# Reading an antibody interface on a PqqD family protein

The target is an HPr-rel-A system PqqD family protein from Ornithinimicrobium, possibly just one domain of it.

Target sequence: MSGAGDAKEQTSTWQRDPAWGVADRPEEGDHGGRVYVAPLDTGIIHVLAGPAAVVCRGALAGHDVDAIREVAARELDVERDDVDPAAVRELLDELVSMGLLRRG

The binder is an antibody Fv, starting from: VH: EVQLLESGGGLVQPGGSLRLSCAASGFLFDLHSMSWVRQAPGKGLEWVSTISASGRKTYDAESVKGRFTISRDNSKNTLYLQMNSLRAEDTAVYYCAKKDSEERDGRLTYKLDPWGQGTLVTVSS VL: QSALTQPRSVSGSPGQSVTISCTGTRSNIGGDYSISWYQQHPGKAPKVIIYDVSKRASGVPDRFSGSKSGNTASLTISGLQAEDEADYYCSASNEKYVLFGGGTKVTVL

The two are predicted to dock like this:
Amino acid sequence: MSGAGDAKEQTSTWQRDPAWGVADRPEEGDHGGRVYVAPLDTGIIHVLAGPAAVVCRGALAGHDVDAIREVAARELDVERDDVDPAAVRELLDELVSMGLLRRG
Amino acid sequence: EVQLLESGGGLVQPGGSLRLSCAASGFLFDLHSMSWVRQAPGKGLEWVSTISASGRKTYDAESVKGRFTISRDNSKNTLYLQMNSLRAEDTAVYYCAKKDSEERDGRLTYKLDPWGQGTLVTVSS
Amino acid sequence: QSALTQPRSVSGSPGQSVTISCTGTRSNIGGDYSISWYQQHPGKAPKVIIYDVSKRASGVPDRFSGSKSGNTASLTISGLQAEDEADYYCSASNEKYVLFGGGTKVTVL
Repeated sequence: MSGAGDAKEQTSTWQRDPAWGVADRPEEGDHGGRVYVAPLDTGIIHVLAGPAAVVCRGALAGHDVDAIREVAARELDVERDDVDPAAVRELLDELVSMGLLRRG
Repeated sequence: EVQLLESGGGLVQPGGSLRLSCAASGFLFDLHSMSWVRQAPGKGLEWVSTISASGRKTYDAESVKGRFTISRDNSKNTLYLQMNSLRAEDTAVYYCAKKDSEERDGRLTYKLDPWGQGTLVTVSS
Repeated sequence: QSALTQPRSVSGSPGQSVTISCTGTRSNIGGDYSISWYQQHPGKAPKVIIYDVSKRASGVPDRFSGSKSGNTASLTISGLQAEDEADYYCSASNEKYVLFGGGTKVTVL
């Protein structure tokens, strides 16, 4: 089995788990819009807003971290360096842990 | 402009409690890890605690584990440090700091940038 | 007791170079921890000057340079100036932890 570092480098994209529904509302709220996600079995809705919505949207579109940061910087009207890569990876790991995302 | 402003310091007796706050502005607070670092008078820097951007992961220095709790409220752009069971050796200026990362060649690197001005905690009988 | 070892002080005359060593272990300085240096003038908050071993923070003059070899990181200040008189801390960090050296006072004679 490859080491953990190799797995992270090889697993650079994400996909939605089909057990979850997603409703993207990029026009809602402030910059970044909202993304509504729910497990289909419980229907309990989770709301992602602002930076979290933009990161989630990018992951669902199949982007890697570099592409997510570029899109987020544009959508949030900030510099790319303001979109912290460790925070992006942490948020994506949490979305995987939650069950919404699978590692690609 | 990025600003970090600590508050909540003061004089407290041993065994007492204080809660420090750090008001953040000028950056995407919910997309950065944050740390507390302290400096006893005339001494060097000592890391206290780190909290992830989401607030779900926390890491504490051994010297404060079980007594101090780092937390954050991303809706208020505020970082906190709850300090319980204070001891004389906890006397220090407490700084909050933004933990920045960069990704190079597939690995993450870190720095603390910027730091707040600090708030003084004095633990004395 | 500091996790990383620095000399207590170094000194130099204006225009000279000084080098501050920072010795850790194979698991931090010698491993994959991120290495940075912080400058602190009296009564002020620390400020990052070097990160990722050798990269200068924004606005930091190129007379500041960093390197590492084995378990030892080094900060060199060339062309020493009066405003460089300050305390300097090395640091090694990862996602979880931040280690600091004990600090080095740089005196400009």

The site is largely helical and acidic. It takes in Pro51 and a stretch from Val78 to Glu94, where charged residues mingle with nonpolar ones such as Pro85, Ala86 and Ala87.

Every structure and outcome here comes from computation, not experiment. Numbering is sequential along each chain. Binder residues are marked VH or VL, and unmarked residues belong to the target.

## 1. VH aspartate 30 to tryptophan and arginine 56 to glycine

VH Asp30 rests against Pro51, and VH Arg56 forms a salt bridge with Glu94. Does binding go up, go down or stay flat?

Prediction: Down, sharply. No reliable pose emerges. The added bulk or the missing salt bridge could be responsible.

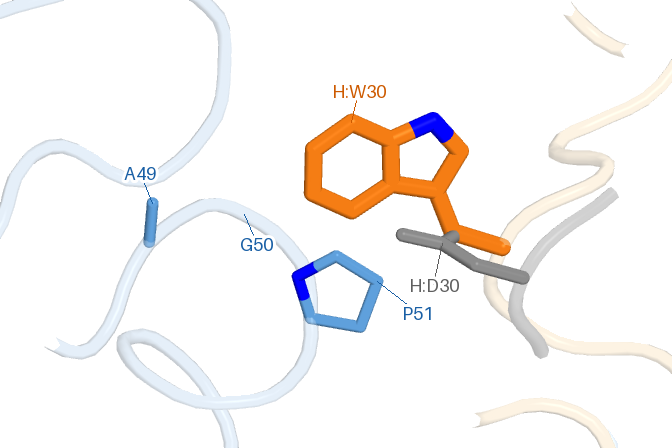
VH aspartate 30 to tryptophan near Ala49, Gly50 and Pro51, with the old side chain gray, the new one orange and target residues blue. Each close-up shows one of several predicted models, with close polar atoms joined by dashes; a bond that most other predictions lack is treated as absent in the text.

## 2. VH aspartate 30 to glutamate

VH Asp30 touches only Pro51. Would dropping this variant mean missing a better binder?

Prediction: Yes, it binds better and becomes the best design so far. The Pro51 contact stays, VH Leu31 reaches Val83, and VH Ser54 adds a backbone hydrogen bond to Glu90, though VH Ser101 stops packing against Ala86. The longer acid may let the loops settle more favorably.

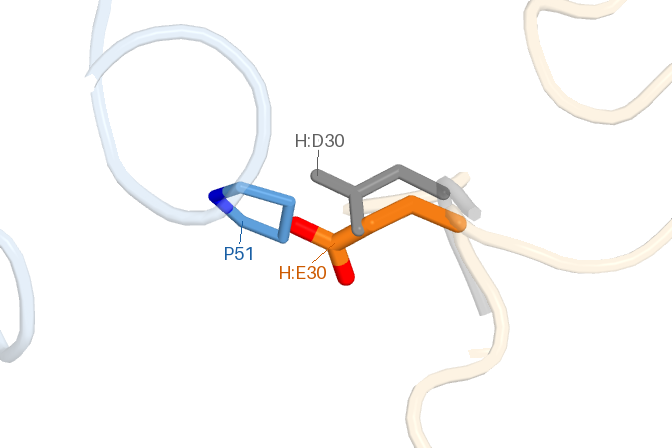
VH aspartate 30 to glutamate beside Pro51.

## 3. VH phenylalanine 27 to asparagine

VH Phe27 has no lasting contact with the target. Does this variant hold on more tightly?

Prediction: Seemingly not; its grip loosens. Yet VH Asn27 touches Val78 and hydrogen-bonds to Asp82. The aromatic ring may support the shape of CDR-H1, a role that new contacts cannot replace.

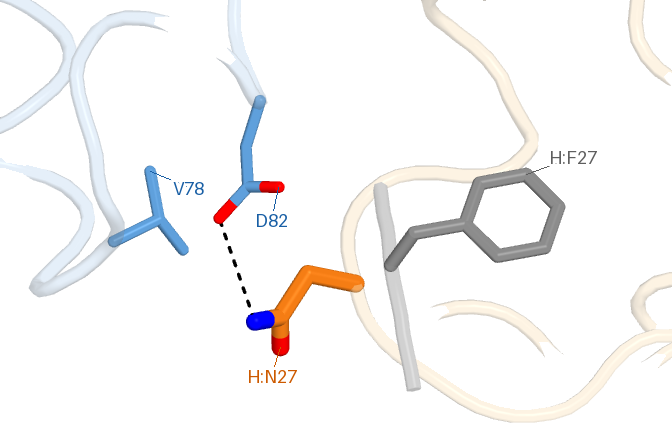
VH phenylalanine 27 to asparagine near Val78 and Asp82.

## 4. VH glutamate 30 to valine and alanine 53 to asparagine

VH Glu30 meets Pro51, while VH Ala53 sits against Ala87 and hydrogen-bonds through its backbone to Glu90. Does the variant match, exceed or fall short of the best design so far?

Prediction: It falls far short. Those contacts persist, and VH Asn53 also presses on Glu90. Crowding there or loss of the acid might matter, but the effects cannot be separated.

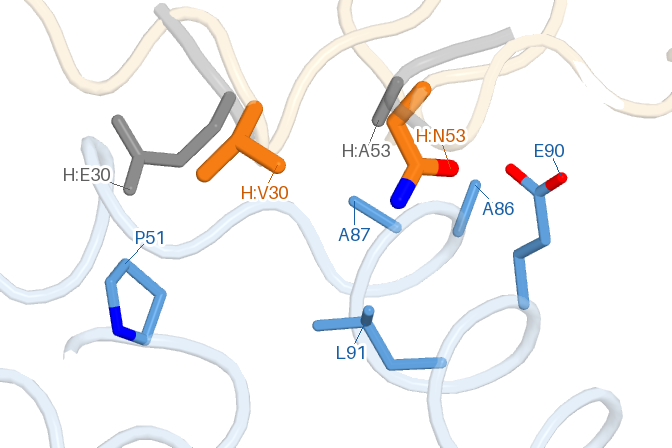
VH glutamate 30 to valine and alanine 53 to asparagine, with Pro51, Ala87 and Glu90.

## 5. VH glutamate 30 to alanine

VH Glu30 lies against Pro51. Should this change be avoided?

Prediction: Yes, binding drops. VH Ala30 keeps no steady hold on the target, probably because a methyl group is too short to reach Pro51.

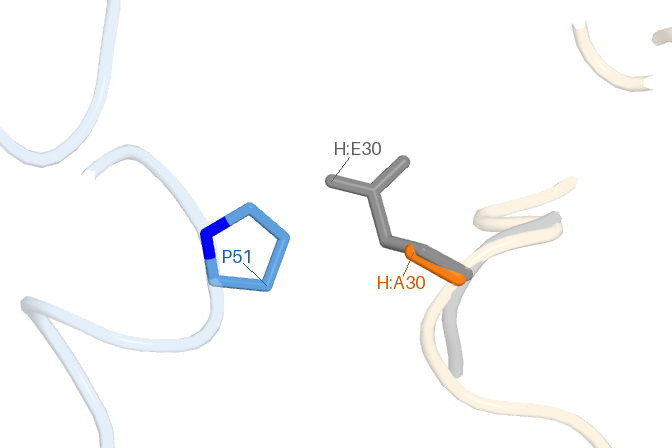
VH glutamate 30 to alanine beside Pro51.

## 6. VH glutamate 103 to methionine

VH Glu103 touches Pro85 and forms a salt bridge with Arg89, but lies near the like charge of Asp66. Is binding up, down or flat?

Prediction: Down, steeply. The complex has no dependable pose. The attraction to Arg89 likely outweighs any repulsion from Asp66.

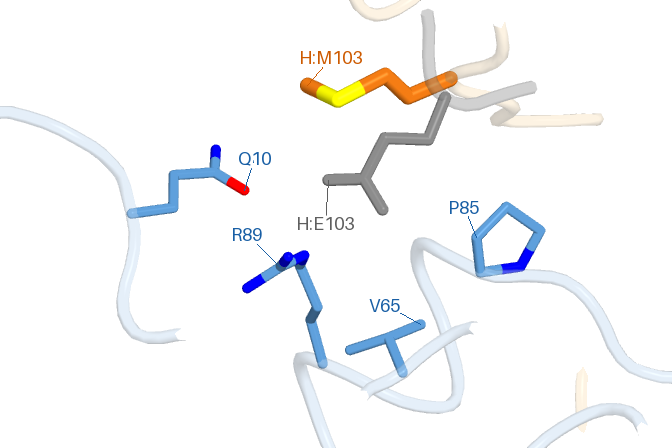
VH glutamate 103 to methionine, overlaid on the earlier pose near Val65, Pro85 and Arg89.

## 7. VH serine 54 to threonine

VH Ser54 hydrogen-bonds to Glu90 and Glu94. Would setting this variant aside cost us a better binder?

Prediction: Yes, binding improves, and this is now the best design so far. VH Thr54 keeps the hydrogen bonds and also packs against Glu90. Its extra methyl group probably fills space while the hydroxyl still serves the acids.

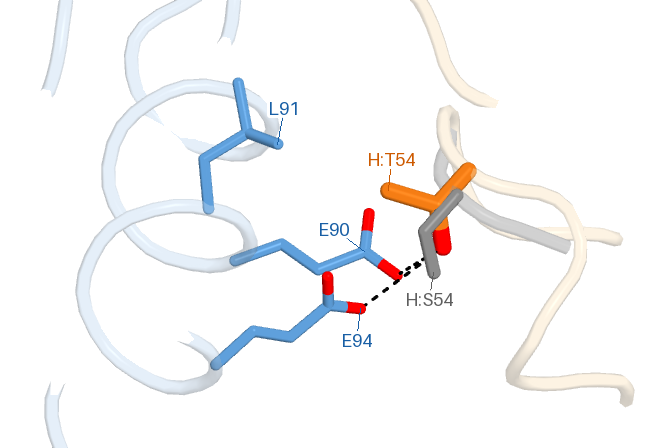
VH serine 54 to threonine with Glu90, Leu91 and Glu94.

## 8. VH glutamate 30 to histidine

The partner of VH Glu30 is still Pro51. Does histidine give a tighter hold?

Prediction: Seemingly not; the grip is much looser. VH His30 still touches Pro51, and VH Glu103 picks up Val65. The contacts do not explain the loss, but touching Pro51 is evidently not enough.

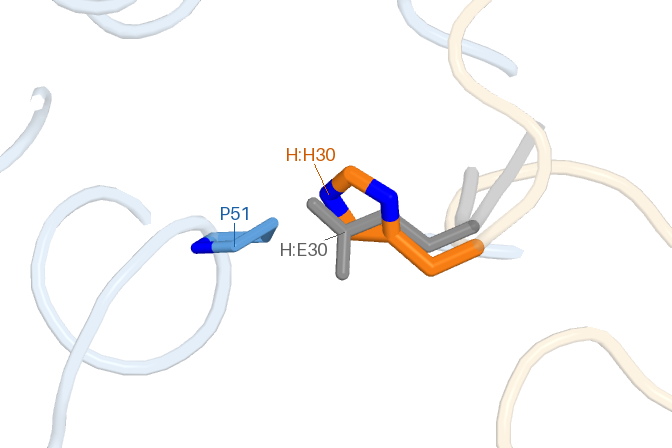
VH glutamate 30 to histidine beside Pro51.

## 9. VH histidine 32 to arginine and alanine 53 to valine

VH His32 lies against Asp82 and Asp84; VH Ala53 meets Ala87 and Glu90. Does the variant retain, exceed or fall short of current binding?

Prediction: It falls well short. VH Arg32 gains a salt bridge with Asp84 and hydrogen bonds to the backbone of Asp81 and Asp82, and VH Val53 reaches Leu91. However, VH Thr54 loses its hold on Glu90. Valine may displace its neighbor, though either change could be responsible.

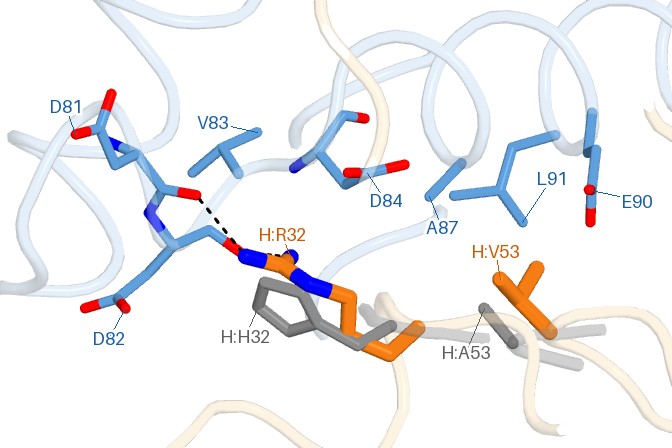
VH histidine 32 to arginine and alanine 53 to valine, with Asp82, Asp84, Glu90 and Leu91.

## 10. VL tyrosine 97 to threonine

VL Tyr97, in CDR-L3, makes no consistent target contact. Is this a change to avoid?

Prediction: Not necessarily; it is about neutral, and is not carried forward. VL Thr97 also stays clear of the target, which likely explains the indifference. Elsewhere, VH Glu103 gains contact with Val65.

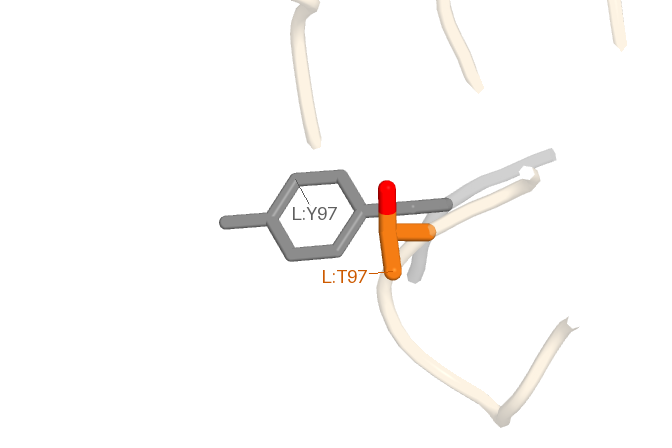
VL tyrosine 97 to threonine, with no target residue close enough to draw.

## 11. VH glutamate 103 to leucine

VH Glu103 pairs with Arg89 while sitting near Asp66. Does binding rise, fall or hold level?

Prediction: It falls a long way. VH Leu103 nestles against Val65 and Pro85 but cannot form the salt bridge. As with methionine, a nonpolar side chain seems a poor substitute for the charge.

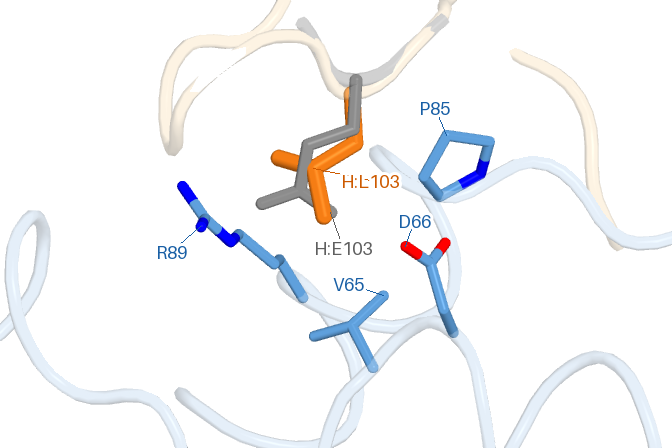
VH glutamate 103 to leucine among Val65, Asp66, Pro85 and Arg89.

## 12. VH leucine 31 to isoleucine

VH Leu31 fits among Pro51, Val83 and Ala87. Would skipping this variant mean missing a better binder?

Prediction: No, binding declines. VH Ile31 touches the same residues, so the difference may be shape: branching nearer the backbone could suit this nonpolar patch less well.

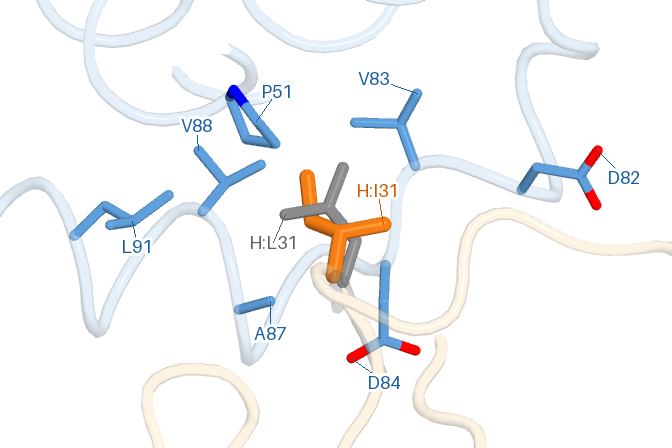
VH leucine 31 to isoleucine among Pro51, Val83 and Ala87.

## 13. VH glutamate 102 to phenylalanine

VH Glu102 only grazes Pro85. Does the variant grip more firmly?

Prediction: Seemingly not; the hold weakens. VH Phe102 also just brushes Pro85, although VH Thr54 now packs against Glu94. The ring may be left exposed, with little to bury against.

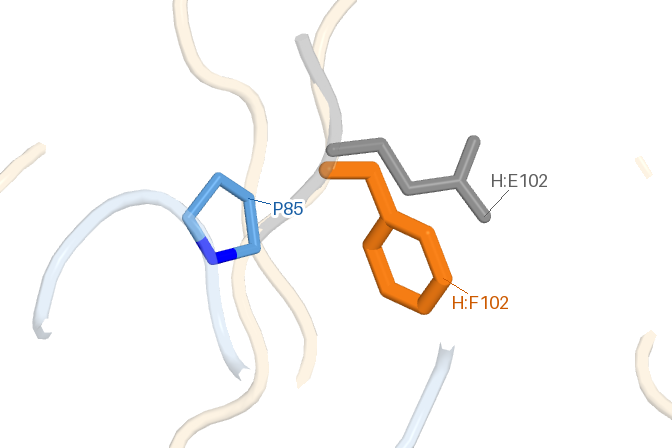
VH glutamate 102 to phenylalanine near Pro85.

## 14. VH arginine 56 to tyrosine and glutamate 102 to valine

VH Arg56 forms the salt bridge with Glu94, and VH Glu102 skims Pro85. Does the variant equal, beat or trail the best design so far?

Prediction: It trails far behind, with no trustworthy pose. Both variants lacking VH Arg56 end this way, suggesting that its salt bridge matters, but each carries a second change.

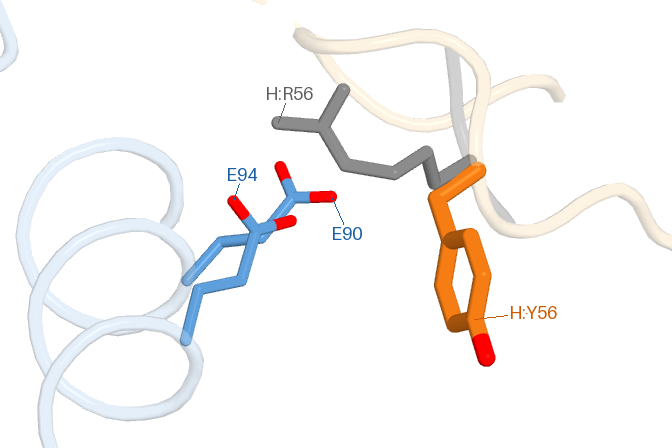
VH arginine 56 to tyrosine, overlaid on the earlier pose near Glu90 and Glu94.

## 15. VH leucine 31 to arginine and leucine 108 to valine

VH Leu31 contacts Pro51, Val83 and Ala87, while VH Leu108 covers Pro85 and Ala86. Should this pair be avoided?

Prediction: Yes, binding drops heavily, and no convincing pose appears. Arginine puts a charge into a nonpolar patch and valine shortens a packing side chain; either could do the damage.

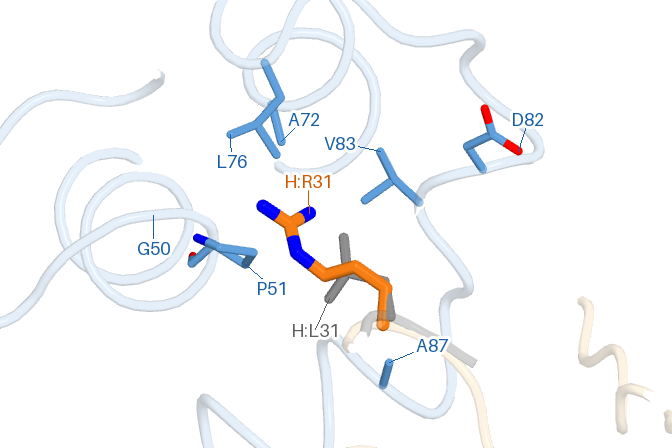
VH leucine 31 to arginine, overlaid on the earlier pose near Pro51, Val83 and Ala87.

## 16. VH serine 101 to threonine

VH Ser101 hydrogen-bonds to Asp84 and the backbone of Ala86. Up, down or flat for binding?

Prediction: Down, by a wide margin. VH Thr101 keeps those bonds and adds packing against both residues. The methyl group that seems welcome at VH position 54 may crowd this spot.

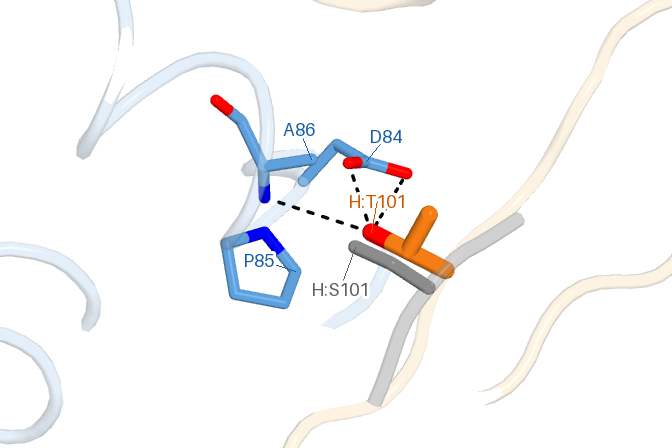
VH serine 101 to threonine with Asp84, Pro85 and Ala86.

## 17. VH aspartate 100 to proline and arginine 104 to lysine

VH Asp100 sits near the like charge of Asp84, and VH Arg104 has no steady partner on the target. Would dropping this variant lose us a better binder?

Prediction: Yes, it binds better and becomes the best design so far. VH Pro100 scarcely meets Asp84, VH Lys104 remains out of contact, and VH Leu28 gains a backbone hydrogen bond to Asp82. Relieved repulsion or a stiffer loop could help, though neither change is tested alone.

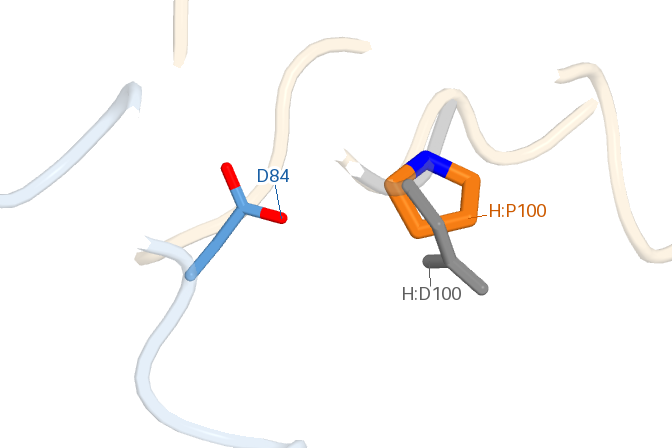
VH aspartate 100 to proline near Asp84.

## 18. VH glutamate 30 to aspartate and glycine 106 to valine

VH Glu30 touches Pro51, and the backbone of VH Gly106 hydrogen-bonds to Gln10. Does this variant hold on more tightly?

Prediction: Seemingly not; its grip slackens. VH Asp30 keeps Pro51 and VH Thr54 gains packing against Leu91 and Glu94, but the bonds from VH Gly106 to Gln10 and VH Leu28 to Asp82 vanish. Aspartate's earlier showing suggests it contributes, and valine may also restrict the loop.

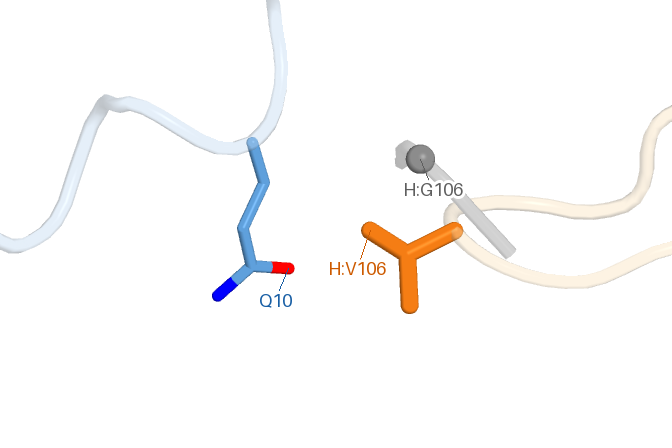
VH glycine 106 to valine near Gln10.

## What this target wants

The best design overall is variant 17. It carries VH aspartate 30 to glutamate, serine 54 to threonine, aspartate 100 to proline and arginine 104 to lysine. Its modelled interface is confident, and it is predicted to bind far better than the start.

Final sequence: VH: EVQLLESGGGLVQPGGSLRLSCAASGFLFELHSMSWVRQAPGKGLEWVSTISATGRKTYDAESVKGRFTISRDNSKNTLYLQMNSLRAEDTAVYYCAKKPSEEKDGRLTYKLDPWGQGTLVTVSS VL: QSALTQPRSVSGSPGQSVTISCTGTRSNIGGDYSISWYQQHPGKAPKVIIYDVSKRASGVPDRFSGSKSGNTASLTISGLQAEDEADYYCSASNEKYVLFGGGTKVTVL

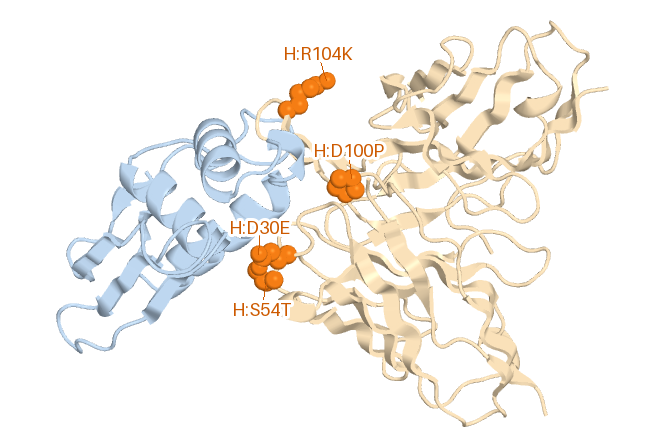
The final complex, with the target pale blue, the binder pale orange and side chains that differ from the start as orange spheres.

The predictions favor an interface carried by the VH loops. In CDR-H1, they prefer VH Glu30 beside Pro51 and VH Leu31 in the nonpolar patch, with VH Phe27 retained. In CDR-H2, they favor the hydroxyl and methyl of VH Thr54 at Glu90 and Glu94. Less certainly, they favor a small VH Ala53 and a positive VH Arg56.

In CDR-H3, they favor the small hydroxyl side chain of VH Ser101 at Asp84 and the acid of VH Glu103 facing Arg89. Paired changes also hint at an uncharged VH position 100, a flexible VH Gly106 and a nonpolar VH Leu108 over Pro85 and Ala86.

The predictions discourage trading salt bridges for nonpolar packing, branching close to the backbone at VH positions 31 and 101, and an aromatic ring at VH position 102. Extra contacts alone are a poor guide, since several variants gain them and are still predicted to bind worse.